YwiB is a beta-barrel protein from Bacillaceae, and the sequence used here may cover just one domain of it. Its binding site comprised several strands and two loops, where aromatic and aliphatic side chains lay alongside charged ones.

Target sequence: MNETNGIPVRLRQVAVIRDGAHEETIALELDGIYYIKGETMYLRFAEENELGRVNNVVKIAPDEVTVLRSGAVEMRQTFRCQQEMPGHYKTMFGRWSLATKTDVIEFRYDERRKQGQLFLSYELMLEHERSGRRTLTLTFKGV

The starting binder was a 113-residue nanobody (VHH): DVQLVESGGGLVQPGGSLRLSCAASESFLSNGAVAWYRQGPGEQRELVAVILDDAMRIYADSVKGRFTISRDNAKNMVYLLMSNLRPEDTAVYYCNRIGGEPWGQGTQVTVSS

In silico complex, binder last:
């Protein structure tokens, strides 16, 4: 199966960021596709924002999740439970090293219903400083 | 037509704190990259802090550890909490989305003993 034969989905991404007493929730609903290659699932979608178009690839493997963003934001984030994983983040404002220390990775996929959910809970470090605790919930449903 | 209103500035002693607020008409400040800038006397406007649309918060080195940018999307508000203020933080502070126009009038922050 290749990327051009992916299954169209409606996707909802909810990120919750907690930093001290401050909390922010960002929710997006987008169209995308998913496909499976071996034991790995790929979700692809594009978003539009003030910086420009950002293409997303979420790679969900049994022991590892990778989020790649390209376009107005260039980013690589890797998630493995109980490991601090390095990453990169680049925009028109500069480039920064990331680190993600992941507490929870949960992924469920119902092949017959073409529905899935990914949940990540992690601490984010930006240039060696704590940038907050984050959760990311990504749900998708075949259309 | 978008209207931006900055508020919360004032005169403060070194080491003090201020909380700046930015209000916009409609949802201008929601779901996008939003920043605080400042402009001192005879200086160009410079970026101070930004919340990107993925909620990444980035700060200029000069304010890192002292300033916190935050956003309340339900109220269409953006904030800048400034602590341990120094005389060099004296400037007019502005908010806007990245690449946005027009600009508001800004809010003056003056740090002096």
């Amino acid at each position: 199966m290749n990327e051009t034969n992916g299954i169209p989905v409606r996707l909802r991404q909810v990120a919750v960021i907690r930093d001290g007493a401050h909390e922010e929730t960002i929710a997006l609903e987008l169209d995308g596709i998913y496909y499976i290659k071996g034991e790995t699932m790929y979700l692809r979608f594009a978003e539009e924002n003030e910086l420009g178009r950002v293409n997303n690839v979420v790679k969900i493997a049994p022991d590892e999740v990778t989020v790649l963003r390209s376009g107005a934001v260039e980013m690589r984030q890797t998630f493995r439970c109980q490991q601090e994983m390095p990453g990169h983040y680049k925009t028109m404002f500069g480039r920064w090293s990331l680190a993600t220390k992941t507490d929870v990775i949960e992924f469920r996929y119902d092949e017959r219903r073409k529905q899935g959910q990914l949940f990540l809970s992690y601490e984010l470090m930006l240039e060696h400083e704590r940038s907050g605790r984050r959760t990311l919930t990504l749900t998708f449903k075949g259309v | 037509d978008v209207q931006l209103v900055e508020s919360g500035g004032g005169l403060v002693q070194p080491g003090g704190s201020l909380r700046l607020s930015c209000a916009a008409s409609e949802s201008f400040l929601s779901n996008g990259a939003v920043a605080w800038y400042r402009q001192g006397p005879g200086e160009q406007r410079e970026l101070v802090a930004v919340i990107l649309d993925d909620a990444m918060r980035i700060y200029a080195d000069s304010v890192k550890g002292r300033f916190t940018i935050s956003r309340d999307n339900a109220k269409n508000m953006v904030y800048l909490l400034m602590s341990n203020l120094r005389p060099e933080d004296t400037a007019v502070y502005y908010c806007n989305r990245i690449g946005g126009e027009p600009w508001g009038q800004g809010t003056q922050v003056t740090v002096s003993s």

Residues are numbered sequentially along each chain, not by an antibody scheme. All structures and binding effects here were predicted, and none was measured in an experiment. In each round, a script applied edits to the best design so far, called the template.

Round 1 tried L52V/D54Q/M56W in CDR2. Binder Leu52 lay against target Leu51, Tyr89 and Phe93, binder Asp54 bonded with target Arg69, Tyr89 and Arg134, and binder Met56 touched target Tyr89, Leu98 and Leu124. By the model's reckoning, the variant was a weaker binder than the template and was dropped. It had no reliable pose, so contacts could not explain the loss.

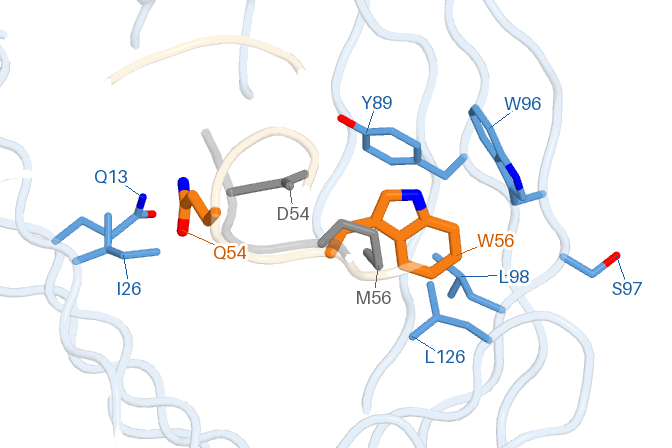
M56W and D54Q near target Ile26, Tyr89 and Trp96, with old side chains in gray, new ones in orange and target residues in blue. Each close-up shows one of several predicted models, with close polar atoms joined by dashes; the text follows the consensus of the predictions, so the two can differ.

Round 2 combined D54N/R57G/I58Y/R97L. Binder Asp54 and Arg97 formed salt bridges with target Arg69 and Glu50, respectively. Binder Arg57 grazed target Glu24 and Leu126, and binder Ile58 rested on target Trp96. Adding these edits was expected to weaken binding. The variant could not be placed with confidence, though removing two charge pairs may have contributed.

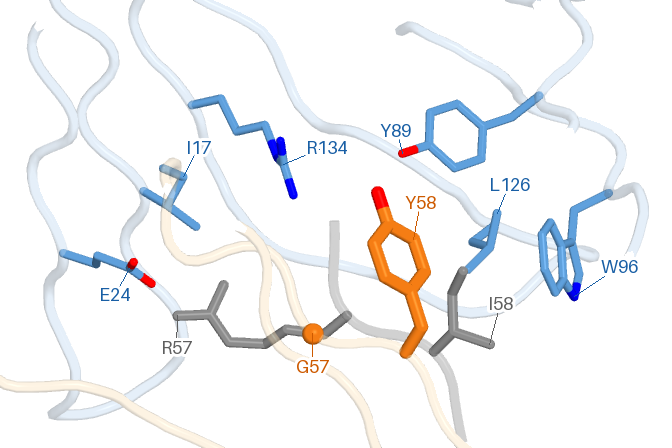
I58Y and R57G laid onto the earlier design's pose, near target Glu24, Trp96 and Leu126.

Round 3 paired A33N/L52F. Binder Ala33, in CDR1, only brushed target Glu50, while binder Leu52 met target Leu51, Tyr89 and Phe93. For predicted binding, the pair was highly beneficial, and it entered the template. Binder Asn33 hydrogen-bonded to target Asn49 and Glu50 and lay against Glu50 and Leu51. The new ring kept the leucine's partners and added target Thr91, though binder Asp53 stopped packing against target Asn49. Both polar bonding and fuller packing could have helped.

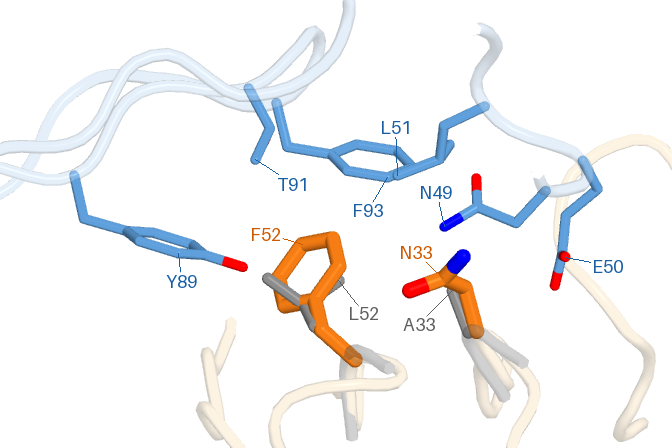
L52F and A33N among target Asn49, Glu50, Leu51, Tyr89, Thr91 and Phe93.

Round 4 tested N31F/D53A. Binder Asn31, in CDR1, grazed target Ile26, and binder Asp53, in CDR2, hydrogen-bonded to target Asn49 near the like charge of Glu47. Introduced into the template, the edits produced about no net change in modelled binding and were not kept. Binder Phe31 reached target Leu28, while the alanine made only faint contact. New packing and relief of repulsion may have offset the lost hydrogen bond.

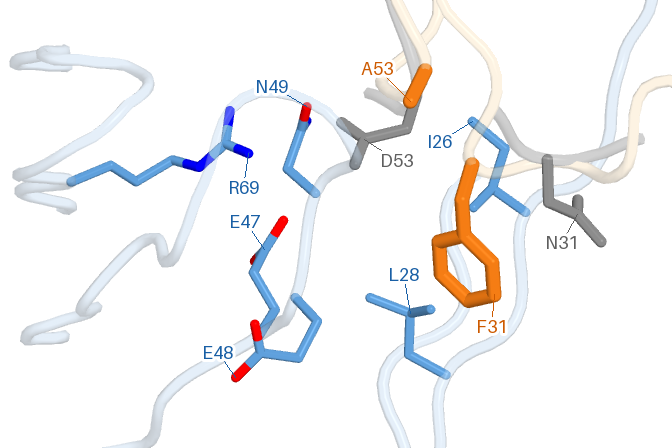
D53A and N31F beside target Ile26, Leu28, Glu47 and Asn49.

Round 5 introduced A55Y/M56I/I98L. Binder Ala55, in CDR2, touched target Ile17 and bonded through its backbone to target Arg134. Binder Met56 lay among target Tyr89, Leu98, Leu124 and Leu126, and binder Ile98, in CDR3, met target Leu51 and Phe93. Assessed against the target, the variant showed a large loss in predicted affinity. No dependable pose emerged, leaving crowding by the tyrosine as only a guess.

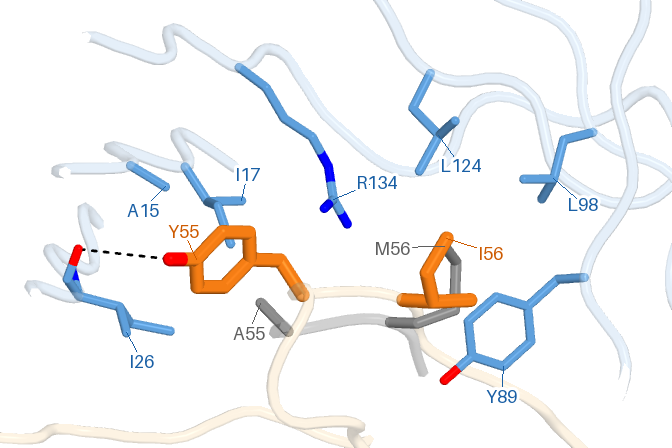
A55Y and M56I with target Ile17, Tyr89, Leu98 and Arg134.

Round 6 made A55V/I58L, where binder Ala55 contacted target Ile17 and Arg134 and binder Ile58 leaned on target Trp96. The short version was that predicted binding became much worse. Both edits preserved hydrophobic character, which suggested a problem of shape, but there was no trustworthy pose to confirm it.

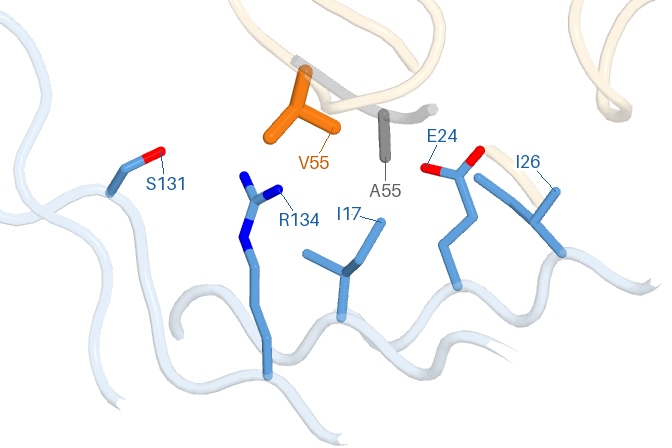
A55V near target Ile17, Ile26 and Arg134.

Round 7 tried N33T/A55W. Binder Asn33 hydrogen-bonded to target Asn49 and Glu50, and binder Ala55 sat by target Ile17 and Arg134. The model judged the variant a far weaker binder than the template and settled on no clear pose. Threonine may have lacked the reach for those bonds, or tryptophan may have lacked room.

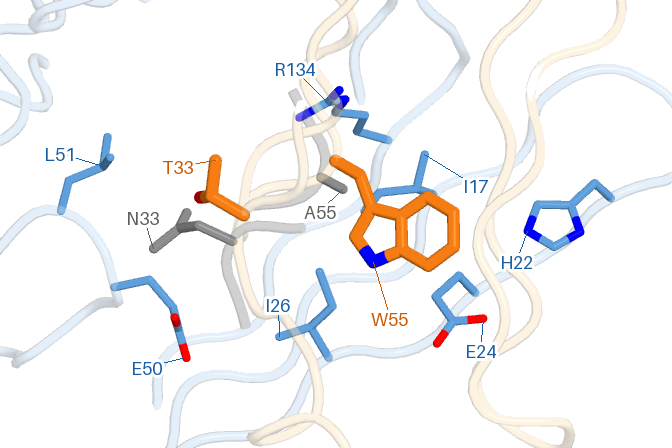
A55W and N33T with target Ile17, Glu50, Leu51 and Arg134.

Round 8 combined D53N/M56I/I58V/G99N. Binder Asp53 bonded to target Asn49 close to Glu47, binder Met56 touched target Tyr89 and nearby leucines, and binder Ile58 met target Trp96. Binder Gly99, in CDR3, had no steady partner. Adding the set was expected to tighten binding, and it was carried forward. Binder Asn53 made only light contacts, while Ile56 touched target Tyr89 and Leu126. Binder Val58 kept target Trp96, and binder Asn99 hydrogen-bonded to the backbone of target Glu50. Reduced repulsion and the added bond were plausible causes, though neither was isolated.

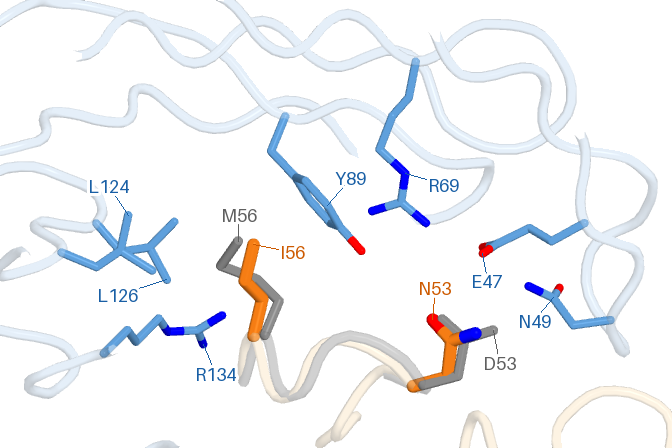
M56I and D53N near target Glu47, Asn49, Tyr89 and Leu126.

Round 9 tested F52L alone. Binder Phe52 lay against target Leu51, Tyr89, Thr91 and Phe93. For computed binding, the edit was detrimental, so phenylalanine stayed. Leucine retained only target Tyr89 and Phe93, suggesting that the larger ring filled this patch better and had supplied part of the gain in round 3.

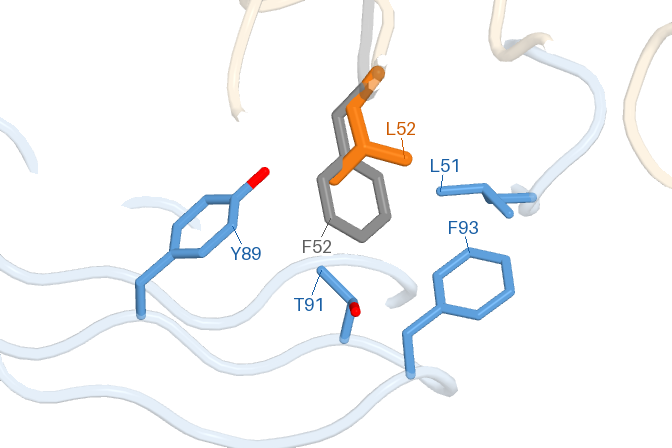
F52L among target Leu51, Tyr89, Thr91 and Phe93.

Round 10 made I98V, at a binder isoleucine that by then touched only target Phe93. Introduced into the template, it produced a gain in predicted binding and was kept. Valine contacted both Leu51 and Phe93 of the target, and binder Asn33 gained packing against target Glu50. The shorter side chain probably let the loops settle together more closely.

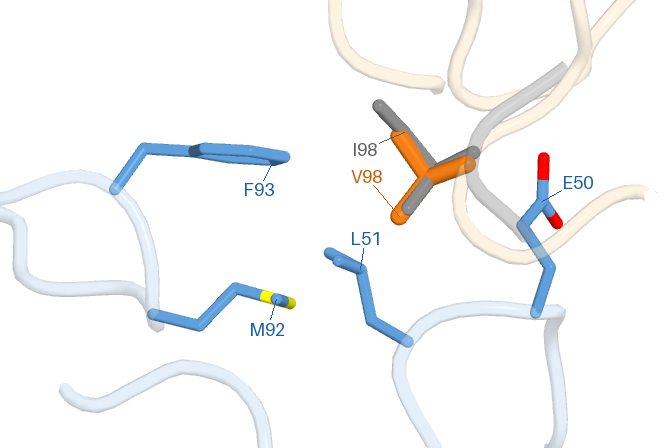
I98V beside target Glu50, Leu51, Met92 and Phe93.

Round 11 introduced I51L/F52L/A55P/N99I. Binder Ile51 grazed target Glu24, binder Phe52 filled the patch around target Tyr89, binder Ala55 met target Ile17 and Arg134, and binder Asn99 bonded to the backbone of target Glu50. Against the target, the variant showed a large loss in computed affinity. Binder Leu52 lost target Leu51 and Thr91, and binder Ile99 traded the hydrogen bond for packing. Binder Arg57 also lost a salt bridge to target Asp19. The proline added contact with target Ile26 and Arg134, apparently without making up for these losses.

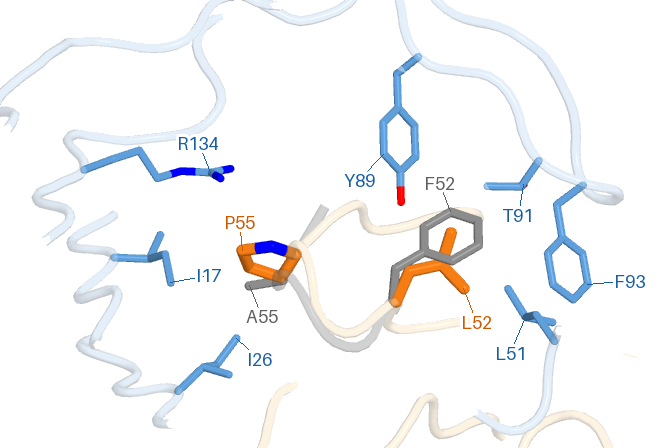
F52L and A55P with target Ile17, Ile26, Tyr89, Phe93 and Arg134.

Round 12 tested N33P. Binder Asn33 hydrogen-bonded to target Asn49 and Glu50, reaching the latter through its backbone as well. In short, the prediction was much worse binding. Proline touched only target Leu51, and other contacts went too, including the bond from binder Asn99 to target Glu50. Proline has neither a side-chain amide nor a backbone NH, so it probably dismantled this polar network.

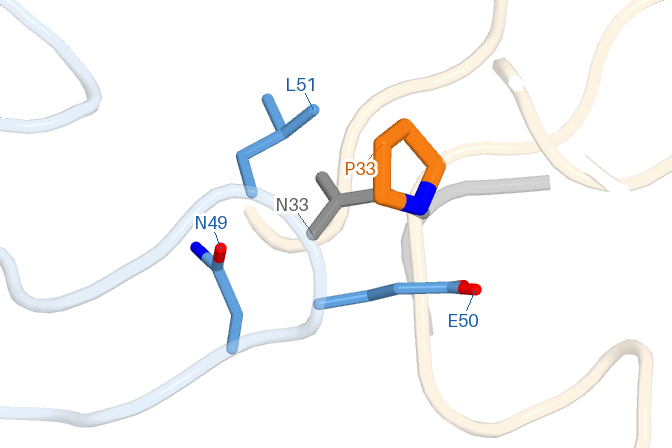
N33P next to target Asn49, Glu50 and Leu51.

Round 13 combined G32W/F52M/N53L/N99G. Binder Gly32, in CDR1, brushed target Glu50, and binder Phe52 occupied the patch around target Tyr89. Binder Asn53 now hydrogen-bonded to target Glu47, and binder Asn99 to the backbone of target Glu50. By the model's reckoning, this was a far weaker binder than the template. Losing the ring and both amides was a possible cause, but the pose was too uncertain to say.

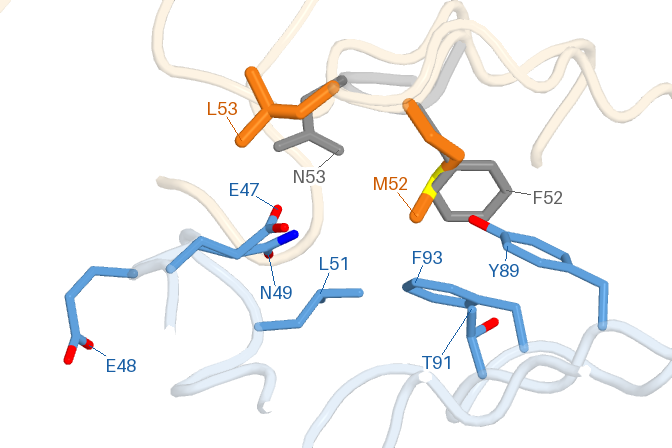
F52M and N53L near target Glu47, Leu51, Tyr89 and Phe93.

Round 14 tried F52Y/R57K/E101T. Binder Phe52 touched target Leu51, Tyr89, Thr91 and Phe93, binder Arg57 paired with target Asp19, and binder Glu101, in CDR3, had no lasting contact. Adding these edits was predicted to make binding tighter, and the variant became the template. The tyrosine gave up target Phe93 but hydrogen-bonded to Thr91, while the lysine formed a salt bridge with target Glu24. Binder Asn31 gained a bond to the backbone of target Ala27, whereas binder Arg71 lost its salt bridge to target Glu24 and binder Asp54 its bond to target Arg134. The new hydroxyl may have helped, but it was not tested alone.

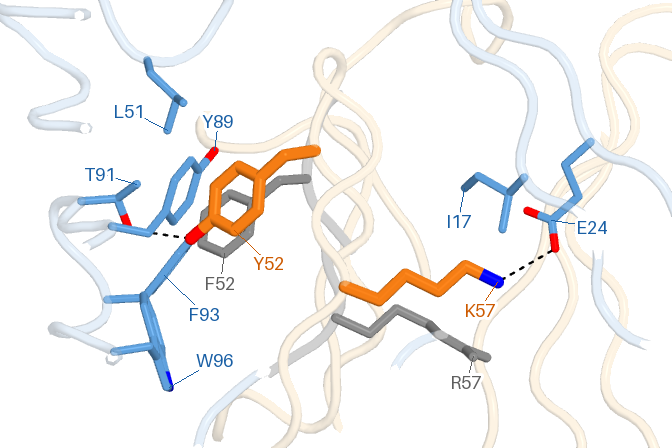
F52Y and R57K with target Glu24, Leu51, Tyr89 and Thr91.

Round 15 made D54Y/A55V/I56L. Binder Asp54 held a salt bridge to target Arg69 and a hydrogen bond to Tyr89. Binder Ala55 met target Ile17 and Arg134, and binder Ile56 met target Tyr89 and Leu98. Modelled against the target, the variant suffered a large loss in affinity. The tyrosine reached target Ala15, Ile26 and Leu136 and hydrogen-bonded to Arg69, the valine shifted to target Tyr89, and the leucine lost target Leu98. Broader packing seemingly could not replace the charge pair and the earlier fit.

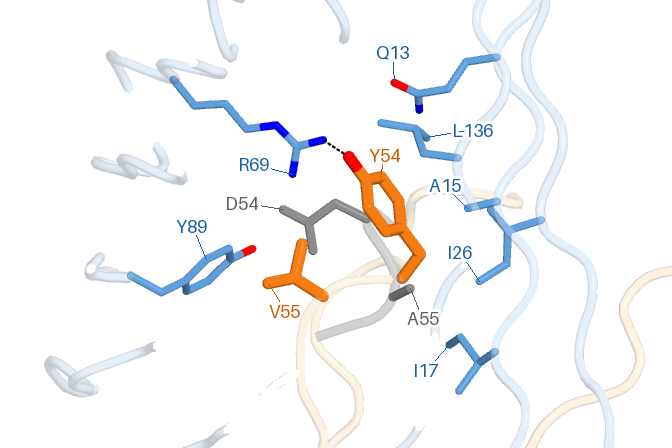
D54Y and A55V among target Ala15, Ile26, Arg69, Tyr89 and Leu136.

Round 16 tested G32A/Y52F/A55G. Binder Gly32 grazed target Glu50, binder Tyr52 bonded to target Thr91, and binder Ala55 contacted target Ile17 and Arg134. For predicted binding, the set was detrimental. The new alanine still only grazed target Glu50, the phenylalanine regained target Phe93 but lost the Thr91 bond, and the glycine no longer touched target Ile17. Binder Asn31 and Asn53 also lost their hydrogen bonds, so several small losses may have added up.

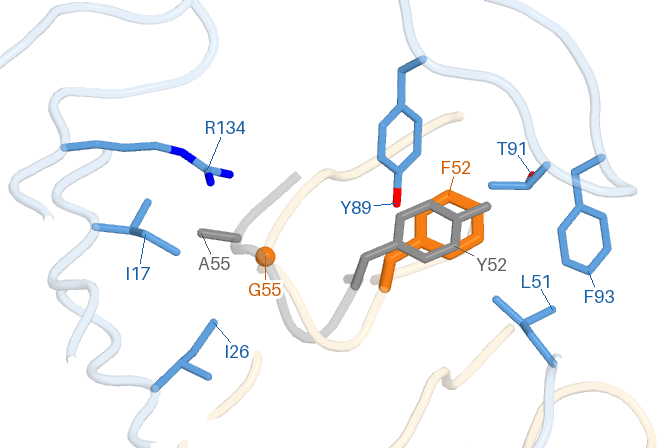
Y52F and A55G near target Ile17, Thr91, Phe93 and Arg134.

Round 17 introduced G32D/K57F/V58G. Binder Gly32 lay near target Glu50, binder Lys57 paired with target Glu24, and binder Val58 rested on target Trp96. In the template, these edits produced a large loss in modelled binding. The aspartate put a like charge beside target Glu50, the phenylalanine exchanged the salt bridge for contact with target Leu126, and the glycine scarcely reached target Trp96. Poorer charge matching and lost packing probably both contributed.

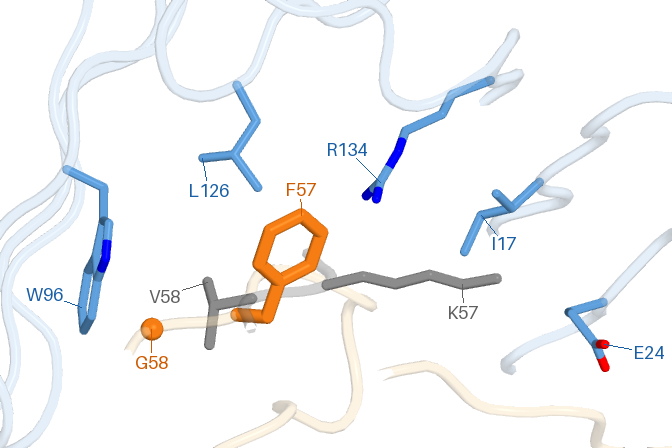
K57F and V58G with target Glu24, Trp96 and Leu126.

Round 18 paired N53D/A55G. Binder Asn53 hydrogen-bonded to target Glu47, and binder Ala55 contacted target Ile17 and Arg134. Put briefly, binding was expected to be much worse. The binder adopted a different pose, in which the aspartate had no steady partner and the glycine merely brushed target Asn2. Repulsion from target Glu47 and a more flexible CDR2 may have disfavored the earlier arrangement.

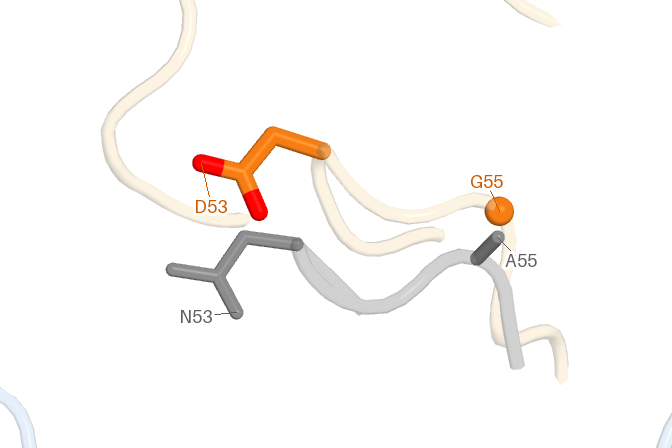
A55G and N53D, with the old binder laid onto the variant's pose and no target residue near enough to draw.

The best design overall came from round 14 and carried A33N/L52Y/D53N/M56I/R57K/I58V/I98V/G99N/E101T relative to the start. It was predicted to bind far better than the starting nanobody, with a confidently modelled interface.

Final sequence: DVQLVESGGGLVQPGGSLRLSCAASESFLSNGNVAWYRQGPGEQRELVAVIYNDAIKVYADSVKGRFTISRDNAKNMVYLLMSNLRPEDTAVYYCNRVNGTPWGQGTQVTVSS

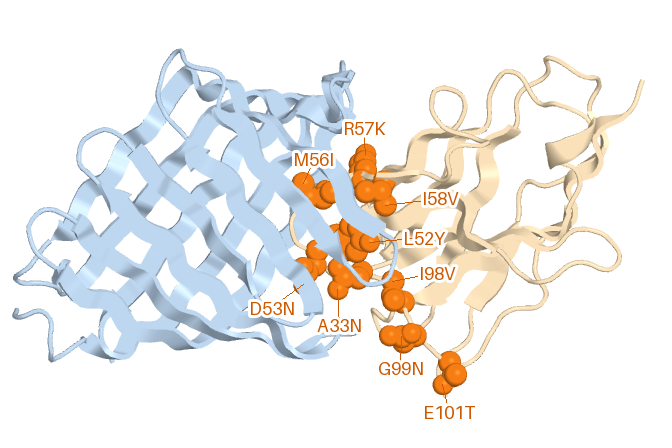
The whole final complex, with the target in pale blue, the binder in pale orange and side chains that differ from the start as orange spheres.

The predictions favored a hydrophobic center built mainly on CDR2. Binder position 52 did best with an aromatic ring against target Leu51, Tyr89 and Thr91, with tyrosine in the best design. Modest aliphatic side chains surrounded it: binder Ala55 on target Ile17, binder Ile56 on target Tyr89 and Leu98, binder Val58 on target Trp96, and binder Val98 on target Leu51 and Phe93. Binder Leu47 and Val50, never edited, also covered target Phe93.

Around that center, the predictions favored matched polar partners. Asparagines at binder positions 33, 53 and 99 bonded to target Glu47 or Glu50, binder Asp54 paired with target Arg69, and binder Lys57 with target Glu24. Single edits argued against proline at binder position 33 and leucine at 52, and for valine over isoleucine at 98. Combined edits suggested, less firmly, avoiding acidic residues at binder positions 32 and 53, glycine at 58, and replacement of Asp54 or Ala55. Every variant that changed that alanine, to a larger residue or a smaller one, was predicted to bind worse.